# A nanobody against 14 kDa phosphohistidine phosphatase

The starting design is a 118-residue nanobody modelled against a helix and neighbouring loops of a metazoan 14 kDa phosphohistidine phosphatase.

Target: MAGAALSRVPAVQIDGDGVFKYVLLRVRGPGAPAKDVVRGHAWAEYHADLLERTAEELARHGLSCECLGGGRLSHRPEERKIHVYGYSVGFGRADHAVTTEKLKAEYPDYEITWADEGY

Starting design: DVQLVESGGGLVQPGGSLRLSCVASGFTFSDHHMGWVRQAPGKGLEWVSEILRSGITLYADSVKGRFAISRDNAKNTLYLQMNRLKPEDTAVYYCARGEFDPDHPFYAGQGTQVTVSS

Predicted starting complex, target first:
């Protein structure tokens, strides 16, 4: 059951427009390899808020996660662009190249760029 | 209106222990992530540790394994247990509400001095 639950965890859940914090999370469950996922939302005042909400949701399905770092996303759907940048003070900088590859899979017609600079 | 009052600092020898406390008022304590930052003489602020409202704990690499953050929501109190103290832990320690990042103003009380010296 945990392997089926893990397969149903979306690889990417981000707001459809705007500039907001994001985290890269590693999701684990029994009987399956870990899955790295992107979570980013404007409702998150802190990077920790994204981890907390996701951890609560995952726990209901027997799954756990750890934060691999954070940053910020600029999502401009009218231009079909996403830019990945920045870092989290507490969690560190996510590997933005990994985040970008996941975003390209979800938004194949987008121009997606990343940088280590900025906040 | 918001108050954070740190206590428990002092002078200790290297290898010693201290337990810091921070009593909070003026806001709903259990709704907030809480943390500790420190400022060594002549240095900028350094993030030390954070405890989320869910109870998840985070530590700077420099203190991981030696410090333990905790909270008692019934007493509106945040704690930092500091073990195996080193001279480089010498600083004023501040209790802080929320996650420290460039987007948010730093808010802290008056701080409590920790001095690790032989």
């Amino acid at each position: 059951m945990a392997g089926a639950a893990l397969s149903r965890v979306p690889a990417v859940q981000i707001d459809g427009d705007g500039v907001f914090k994001y985290v890269l999370l590693r999701v684990r469950g029994p009987g399956a390899p870990a899955k790295d996922v992107v979570r980013g939302h404007a409702w998150a005042e802190y990077h920790a808020d994204l981890l907390e909400r996701t951890a609560e949701e995952l726990a209901r399905h027997g799954l756990s996660c750890e934060c691999l770092g954070g940053g910020r996303l600029s999502h401009r759907p009218e231009e079909r662009k996403i830019h990945v940048y920045g870092y989290s003070v507490g969690f560190g900088r996510a590997d933005h190249a990994v985040t970008t590859e996941k975003l390209k899979a979800e938004y194949p017609d987008y121009e997606i760029t990343w940088a280590d600079e900025g906040y | 209106d918001v108050q954070l009052v740190e206590s428990g600092g002092g002078l200790v020898q290297p290898g010693g222990s201290l337990r810091l406390s921070c009593v909070a008022s003026g806001f709903t304590f259990s709704d907030h992530h809480m943390g500790w930052v420190r400022q060594a003489p002549g240095k900028g602020l350094e993030w030390v540790s954070e405890i989320l409202r869910s109870g998840i704990t985070l530590y700077a690499d420099s203190v991981k394994g030696r410090f333990a953050i905790s909270r008692d929501n019934a007493k509106n109190t945040l704690y930092l247990q500091m073990n195996r103290l080193k001279p480089e832990d010498t600083a004023v320690y501040y209790c802080a509400r929320g996650e420290f990042d460039p987007d948010h103003p730093f808010y802290a009380g008056q701080g409590t001095q920790v001095t690790v010296s032989s």

Numbering runs sequentially along each chain, without an antibody scheme. Binder H33, L52, R53 and S54 meet the helix around target A48, D49 and E52, while binder W47 and L58 rest on the target's V89–F91 loop. The binder's third recognition loop, CDR3, reaches target K21, E45–H47, R72 and Y119.

Every structure and outcome here is predicted by a model, not measured. Each mutant is made from and compared with the template, the best design so far, and only an improvement replaces it.

## The edge of the helix

Q: Would S54N disrupt binding to the target?

A: No, predicted binding looks undisturbed, and the template stays. Asparagine keeps serine's packing and backbone hydrogen bond with target E52, but trades the other hydrogen bond to E52 for one to target E56. The exchange appears roughly even.

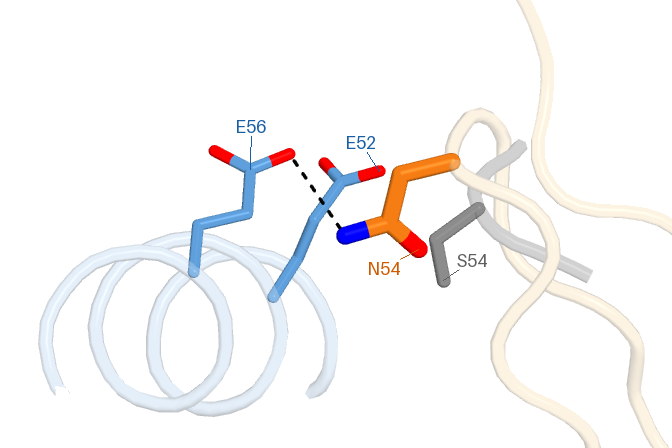
S54N beside target E52 and E56, with the old side chain gray, the new one orange and target residues blue. In every panel, a dashed line is a polar contact in that particular model; some don't hold up in repeat predictions, and the text doesn't count them.

## CDR3 and the surface around target Y46

Q: Rank G98Y/H104Q against the template: which binds more strongly?

A: The template is predicted to, by far. Binder G98 only grazes target Y46, and H104 packs against target E45 and Y46. The mutant has no reliable placement, so crowding at 98 cannot be separated from lost packing at 104.

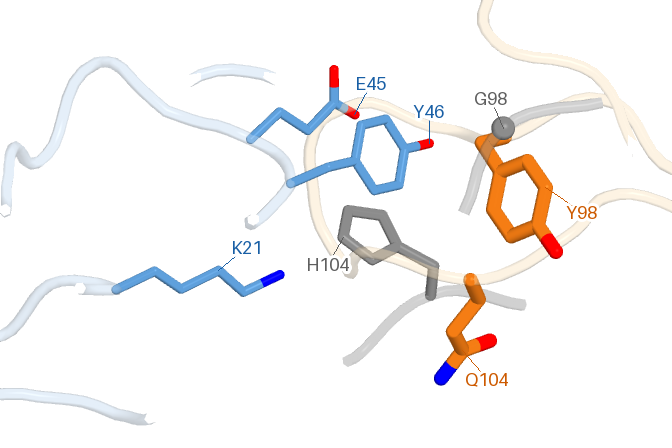
G98Y/H104Q laid onto the template's pose, with target K21, E45 and Y46.

Q: Would G98Q bind less well than the template?

A: Yes, much less well in the prediction, which finds no convincing pose. Replacing this glycine is damaging by itself, although it hardly meets target Y46. The loop may need its small size or backbone freedom.

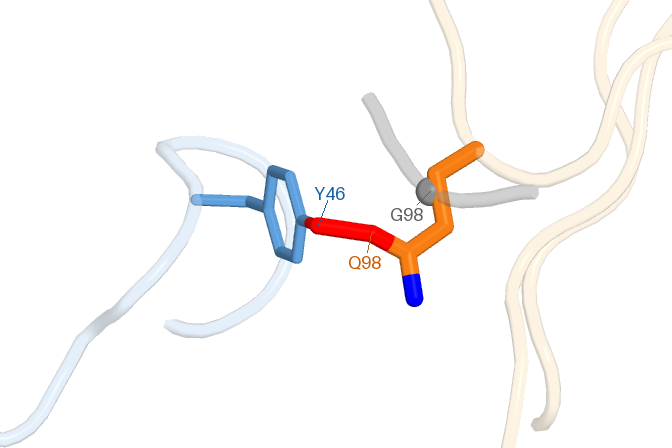
G98Q near target Y46.

Q: How does E50M/G98L affect the thermodynamic favourability of binding?

A: Predicted favourability drops sharply. Binder E50 and G98 only brush target A48 and Y46 respectively, yet the mutant cannot be placed confidently. Losing glycine could explain this, leaving the effect of E50M unknown.

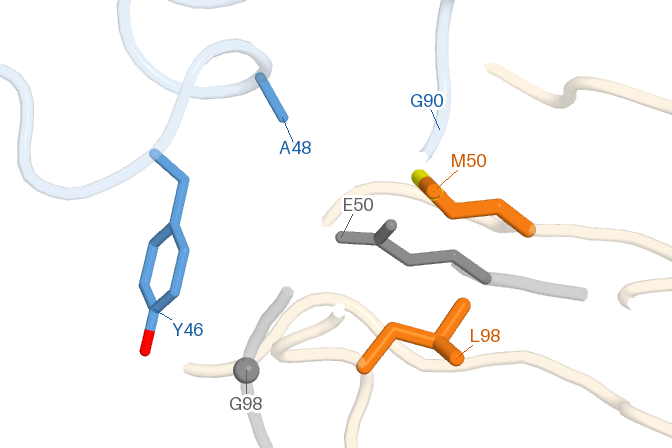
E50M/G98L with target Y46, A48 and G90.

Q: Would E99S disrupt binding?

A: No, it enhances predicted binding and becomes the template. Serine still packs against target Y46 but gives up glutamate's hydrogen bond to the target H47 backbone. Binder D101 now bonds to both backbone and side chain of H47, and binder P102 gains packing on target V89. A shorter, neutral residue plausibly lets D101 settle at the start of the helix, where backbone NH groups often welcome a carboxylate.

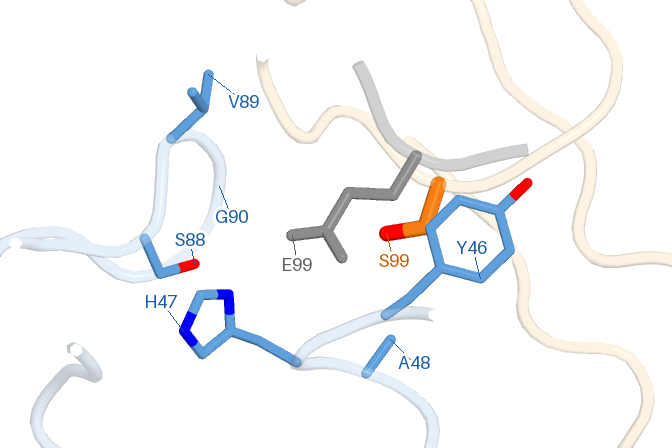
E99S with target Y46–A48 and S88–G90.

Q: Which binds more strongly, D101Y/P102G or the template?

A: The template, by a wide computed margin. Binder D101 forms a salt bridge with target K21 besides bonding to H47, and P102 lies against target Y87, V89 and Y119. The mutant lacks a dependable pose, perhaps because it sacrifices both the carboxylate and proline's rigid ring.

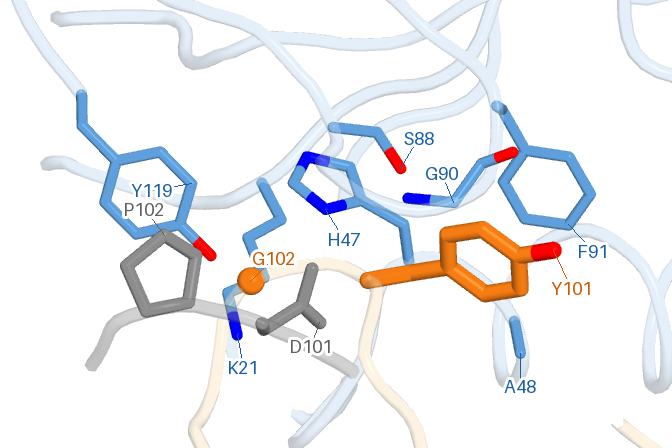
D101Y/P102G laid onto the template's pose, with target residues including K21, H47 and Y119.

Q: Would I56L/D101E bind less well than the template?

A: No, it is expected to bind about as well, and is not carried forward. Leucine packs against target L51, which isoleucine only skims. Glutamate keeps the hydrogen bonds to target H47 and adds one to target Y119, but loses the K21 salt bridge. Gains and losses may cancel.

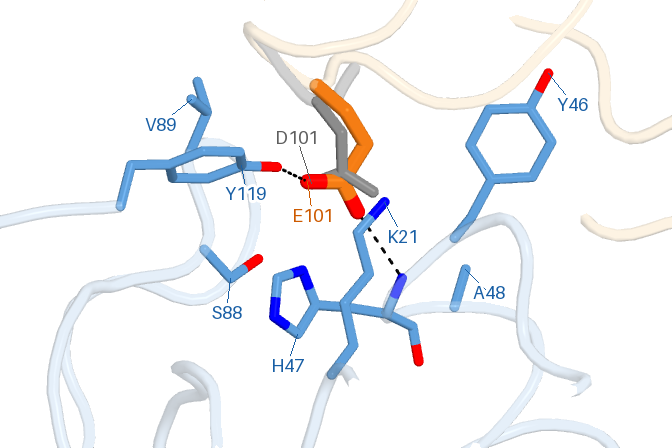
D101E with target residues including K21, Y46, H47 and Y119.

Q: What does D101E/D103L do to the favourability of binding?

A: It goes up in the model, and both substitutions enter the template. Binder E101 packs against target K21, Y46 and H47, keeping the H47 hydrogen bonds. Binder L103 retains packing on target Y119 without aspartate's hydrogen bond. The salt bridges to target K21 and R72 disappear, as does binder H104's bond to the target E45 backbone, while binder H33, W47 and I56 gain packing. Better fit may outweigh exposed charge pairs. The previous mutant suggests D103L matters, but neither substitution is tested alone.

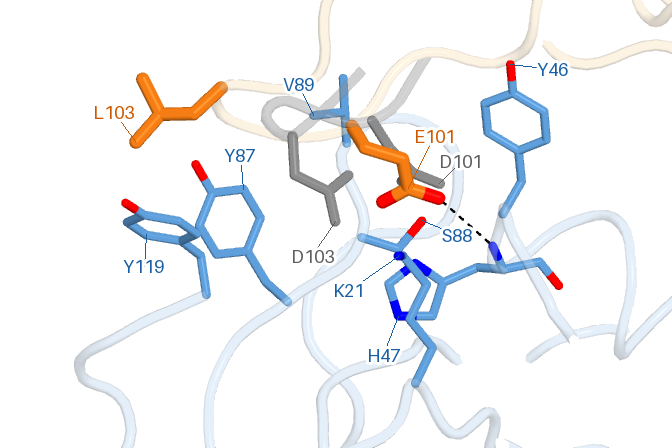
D101E/D103L with target residues including K21, Y46, H47 and Y119.

Q: Would F100V/H104Y disrupt binding?

A: No, modelled binding improves, making this the template. Valine touches target V89 as phenylalanine does. Tyrosine preserves histidine's packing on target E45 and Y46 and adds a hydrogen bond to E45, although binder R53 loses a backbone hydrogen bond to target E52. The new bond may help, but the credit belongs to the pair.

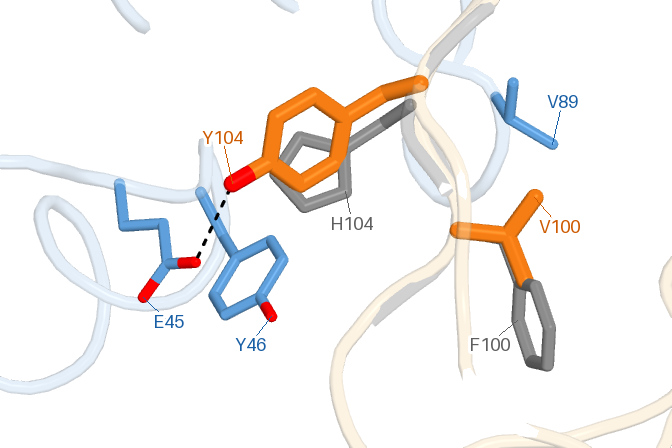
F100V/H104Y with target E45, Y46 and V89.

## The acidic helix face and its flanking loops

Q: Rank H33F/L52K against the template: which binds more strongly?

A: The prediction strongly prefers the template and leaves the mutant's position unresolved. Binder H33 packs against target Y46 and hydrogen-bonds to target D49, a bond phenylalanine's ring cannot make. Binder L52 covers target A48 and E52, where lysine may fit poorly despite the nearby acids.

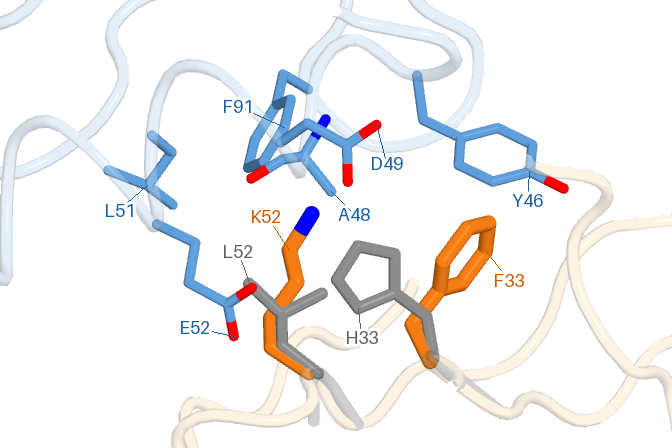
H33F/L52K laid onto the template's pose, with target residues including Y46, A48, D49 and E52.

Q: Would E50L/R53G bind less well than the template?

A: Yes, far less well by prediction, with no trustworthy pose. Binder R53 forms salt bridges with target D49 and E52, whereas binder E50 scarcely reaches the target. Losing arginine is the likelier cause, though E50L may contribute.

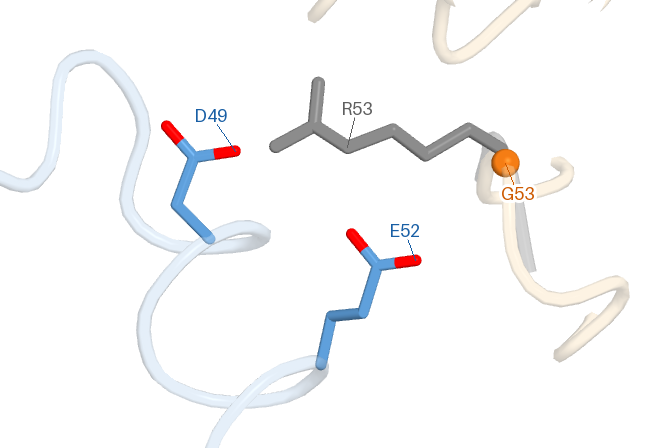
R53G with target D49 and E52.

Q: How is the favourability of binding affected by L58D/S99T?

A: It is computed to fall steeply, and no clear pose emerges. Binder L58 rests on target F91, a poor partner for a charged aspartate. Threonine adds a branch where binder S99 meets target Y46. Either change could be responsible.

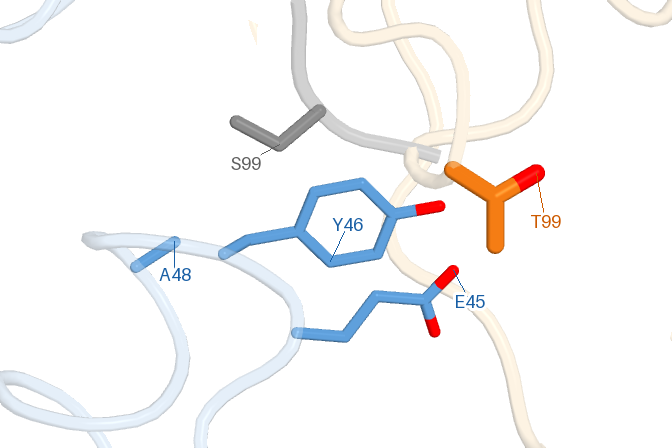
S99T laid onto the template's pose, with target E45, Y46 and A48.

Q: Would L52E/L58W disrupt binding?

A: Yes, predicted binding is severely disrupted, leaving the placement uncertain. Glutamate replaces a leucine lying against target A48 and E52, inviting charge repulsion. Tryptophan may be too bulky for the other leucine's place beside target F91.

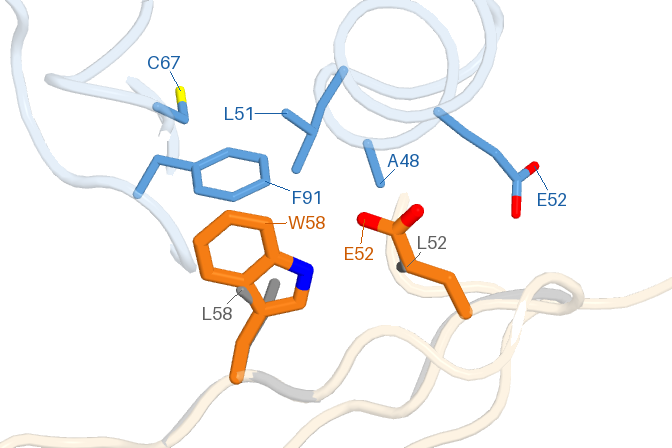
L52E/L58W laid onto the template's pose, with target residues including A48, E52 and F91.

Q: Which binds more strongly, S99E or the template?

A: The template is predicted to be much stronger. Serine packs against target Y46, while the reversion yields no reliable pose, even though the starting design accommodates E99. Context evidently matters: with binder E101 now holding target H47, another glutamate may compete for that site or repel its neighbour.

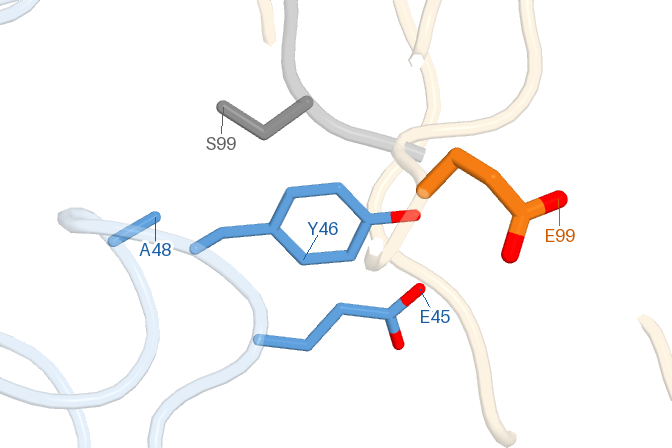
S99E laid onto the template's pose, with target E45, Y46 and A48.

Q: Would S54R/V100Y bind less well than the template?

A: Yes, the model has it binding far less well. Arginine gains a salt bridge to target E56 but drops a hydrogen bond to target E52. Tyrosine still touches target V89, yet binder W47, E101 and P102 lose packing on target V89, K21 and Y87 respectively. The larger side chains may shift the interface, costing more than the salt bridge returns.

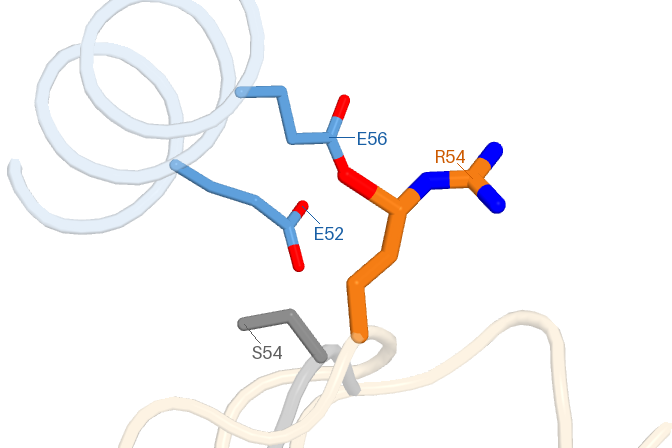
S54R with target E52 and E56.

Q: How does L52I/R53Y change the favourability of binding?

A: Expected favourability declines greatly, with no well-defined pose. Tyrosine cannot reproduce arginine's salt bridges to target D49 and E52. Isoleucine's different branching may also disturb the packing leucine makes on target A48 and E52.

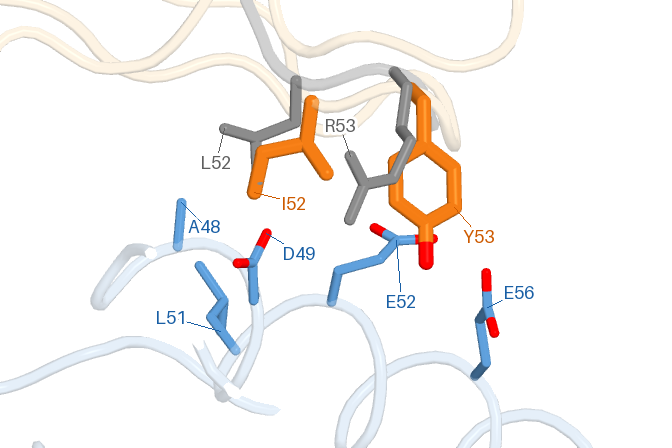
L52I/R53Y with target residues including A48, D49 and E52.

Q: Would R53D/L103Y disrupt binding?

A: Yes, heavily, according to a prediction that cannot settle on a pose. Aspartate probably turns arginine's attraction to target D49 and E52 into repulsion. Whether tyrosine could replace leucine against target Y119 remains open.

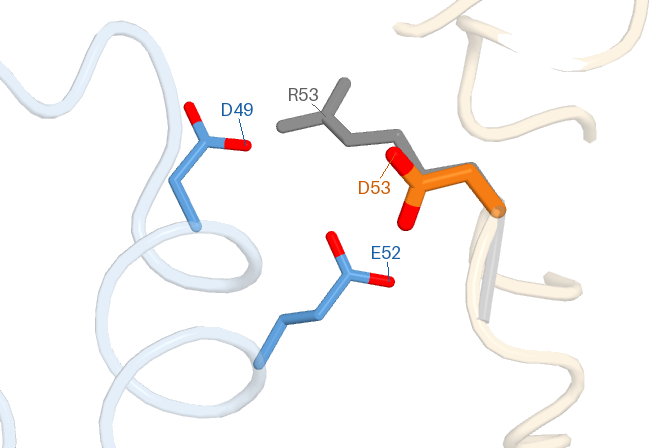
R53D laid onto the template's pose, with target D49 and E52.

Q: Rank S99E/E101D against the template: which binds more strongly?

A: The template, by a large predicted margin. Its S99 meets target Y46 and its E101 holds target H47, whereas the mutant has no credible placement. S99E is already damaging alone, and shortening the acid at 101 does not rescue it.

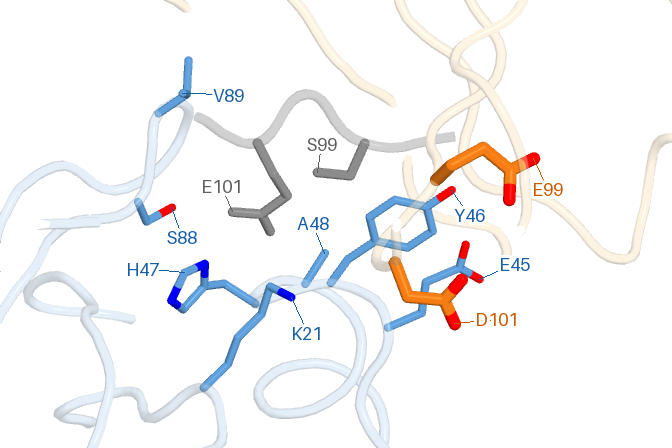
S99E/E101D laid onto the template's pose, with target residues including K21, Y46 and H47.

## The whole interface

The best design carries E99S/F100V/D101E/D103L/H104Y. It is predicted to bind far better than the start, with moderate confidence in the modelled interface.

Final design: DVQLVESGGGLVQPGGSLRLSCVASGFTFSDHHMGWVRQAPGKGLEWVSEILRSGITLYADSVKGRFAISRDNAKNTLYLQMNRLKPEDTAVYYCARGSVEPLYPFYAGQGTQVTVSS

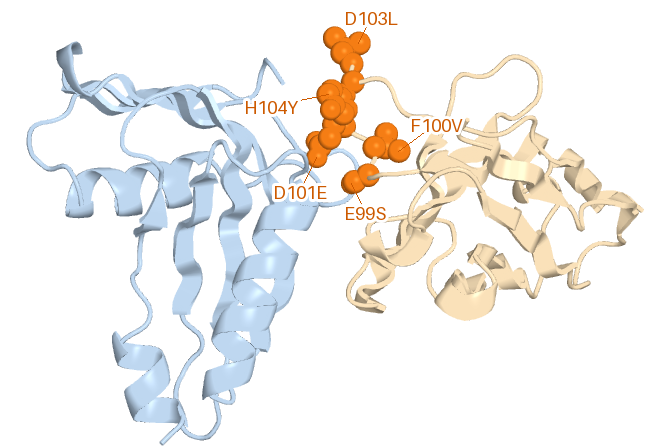
The final complex, with the target pale blue, the binder pale orange and side chains that differ from the start as orange spheres.

Against the target's acidic helix, the predictions favour keeping the binder's positive R53, with hydrogen-bonding side chains at 33 and 54 and leucine at 52. Binder W47 and L58 supply nonpolar cover for the target's V89–F91 loop. This advice rests largely on contacts and paired substitutions, and W47 is never varied.

In CDR3, they favour glycine at 98, a small serine at 99, and a carboxylate at 101 to bond with target H47. Nonpolar V100, P102 and L103 cover target Y87, V89 and Y119, while tyrosine at 104 meets target E45 and Y46.

The predictions argue against large side chains at 98 and against glutamate at 99 in the remodelled loop. Less directly, they discourage losing the charge at 53, or putting charges at 52 and 58. Extra salt bridges are no guarantee of better predicted binding, especially when surrounding packing is lost.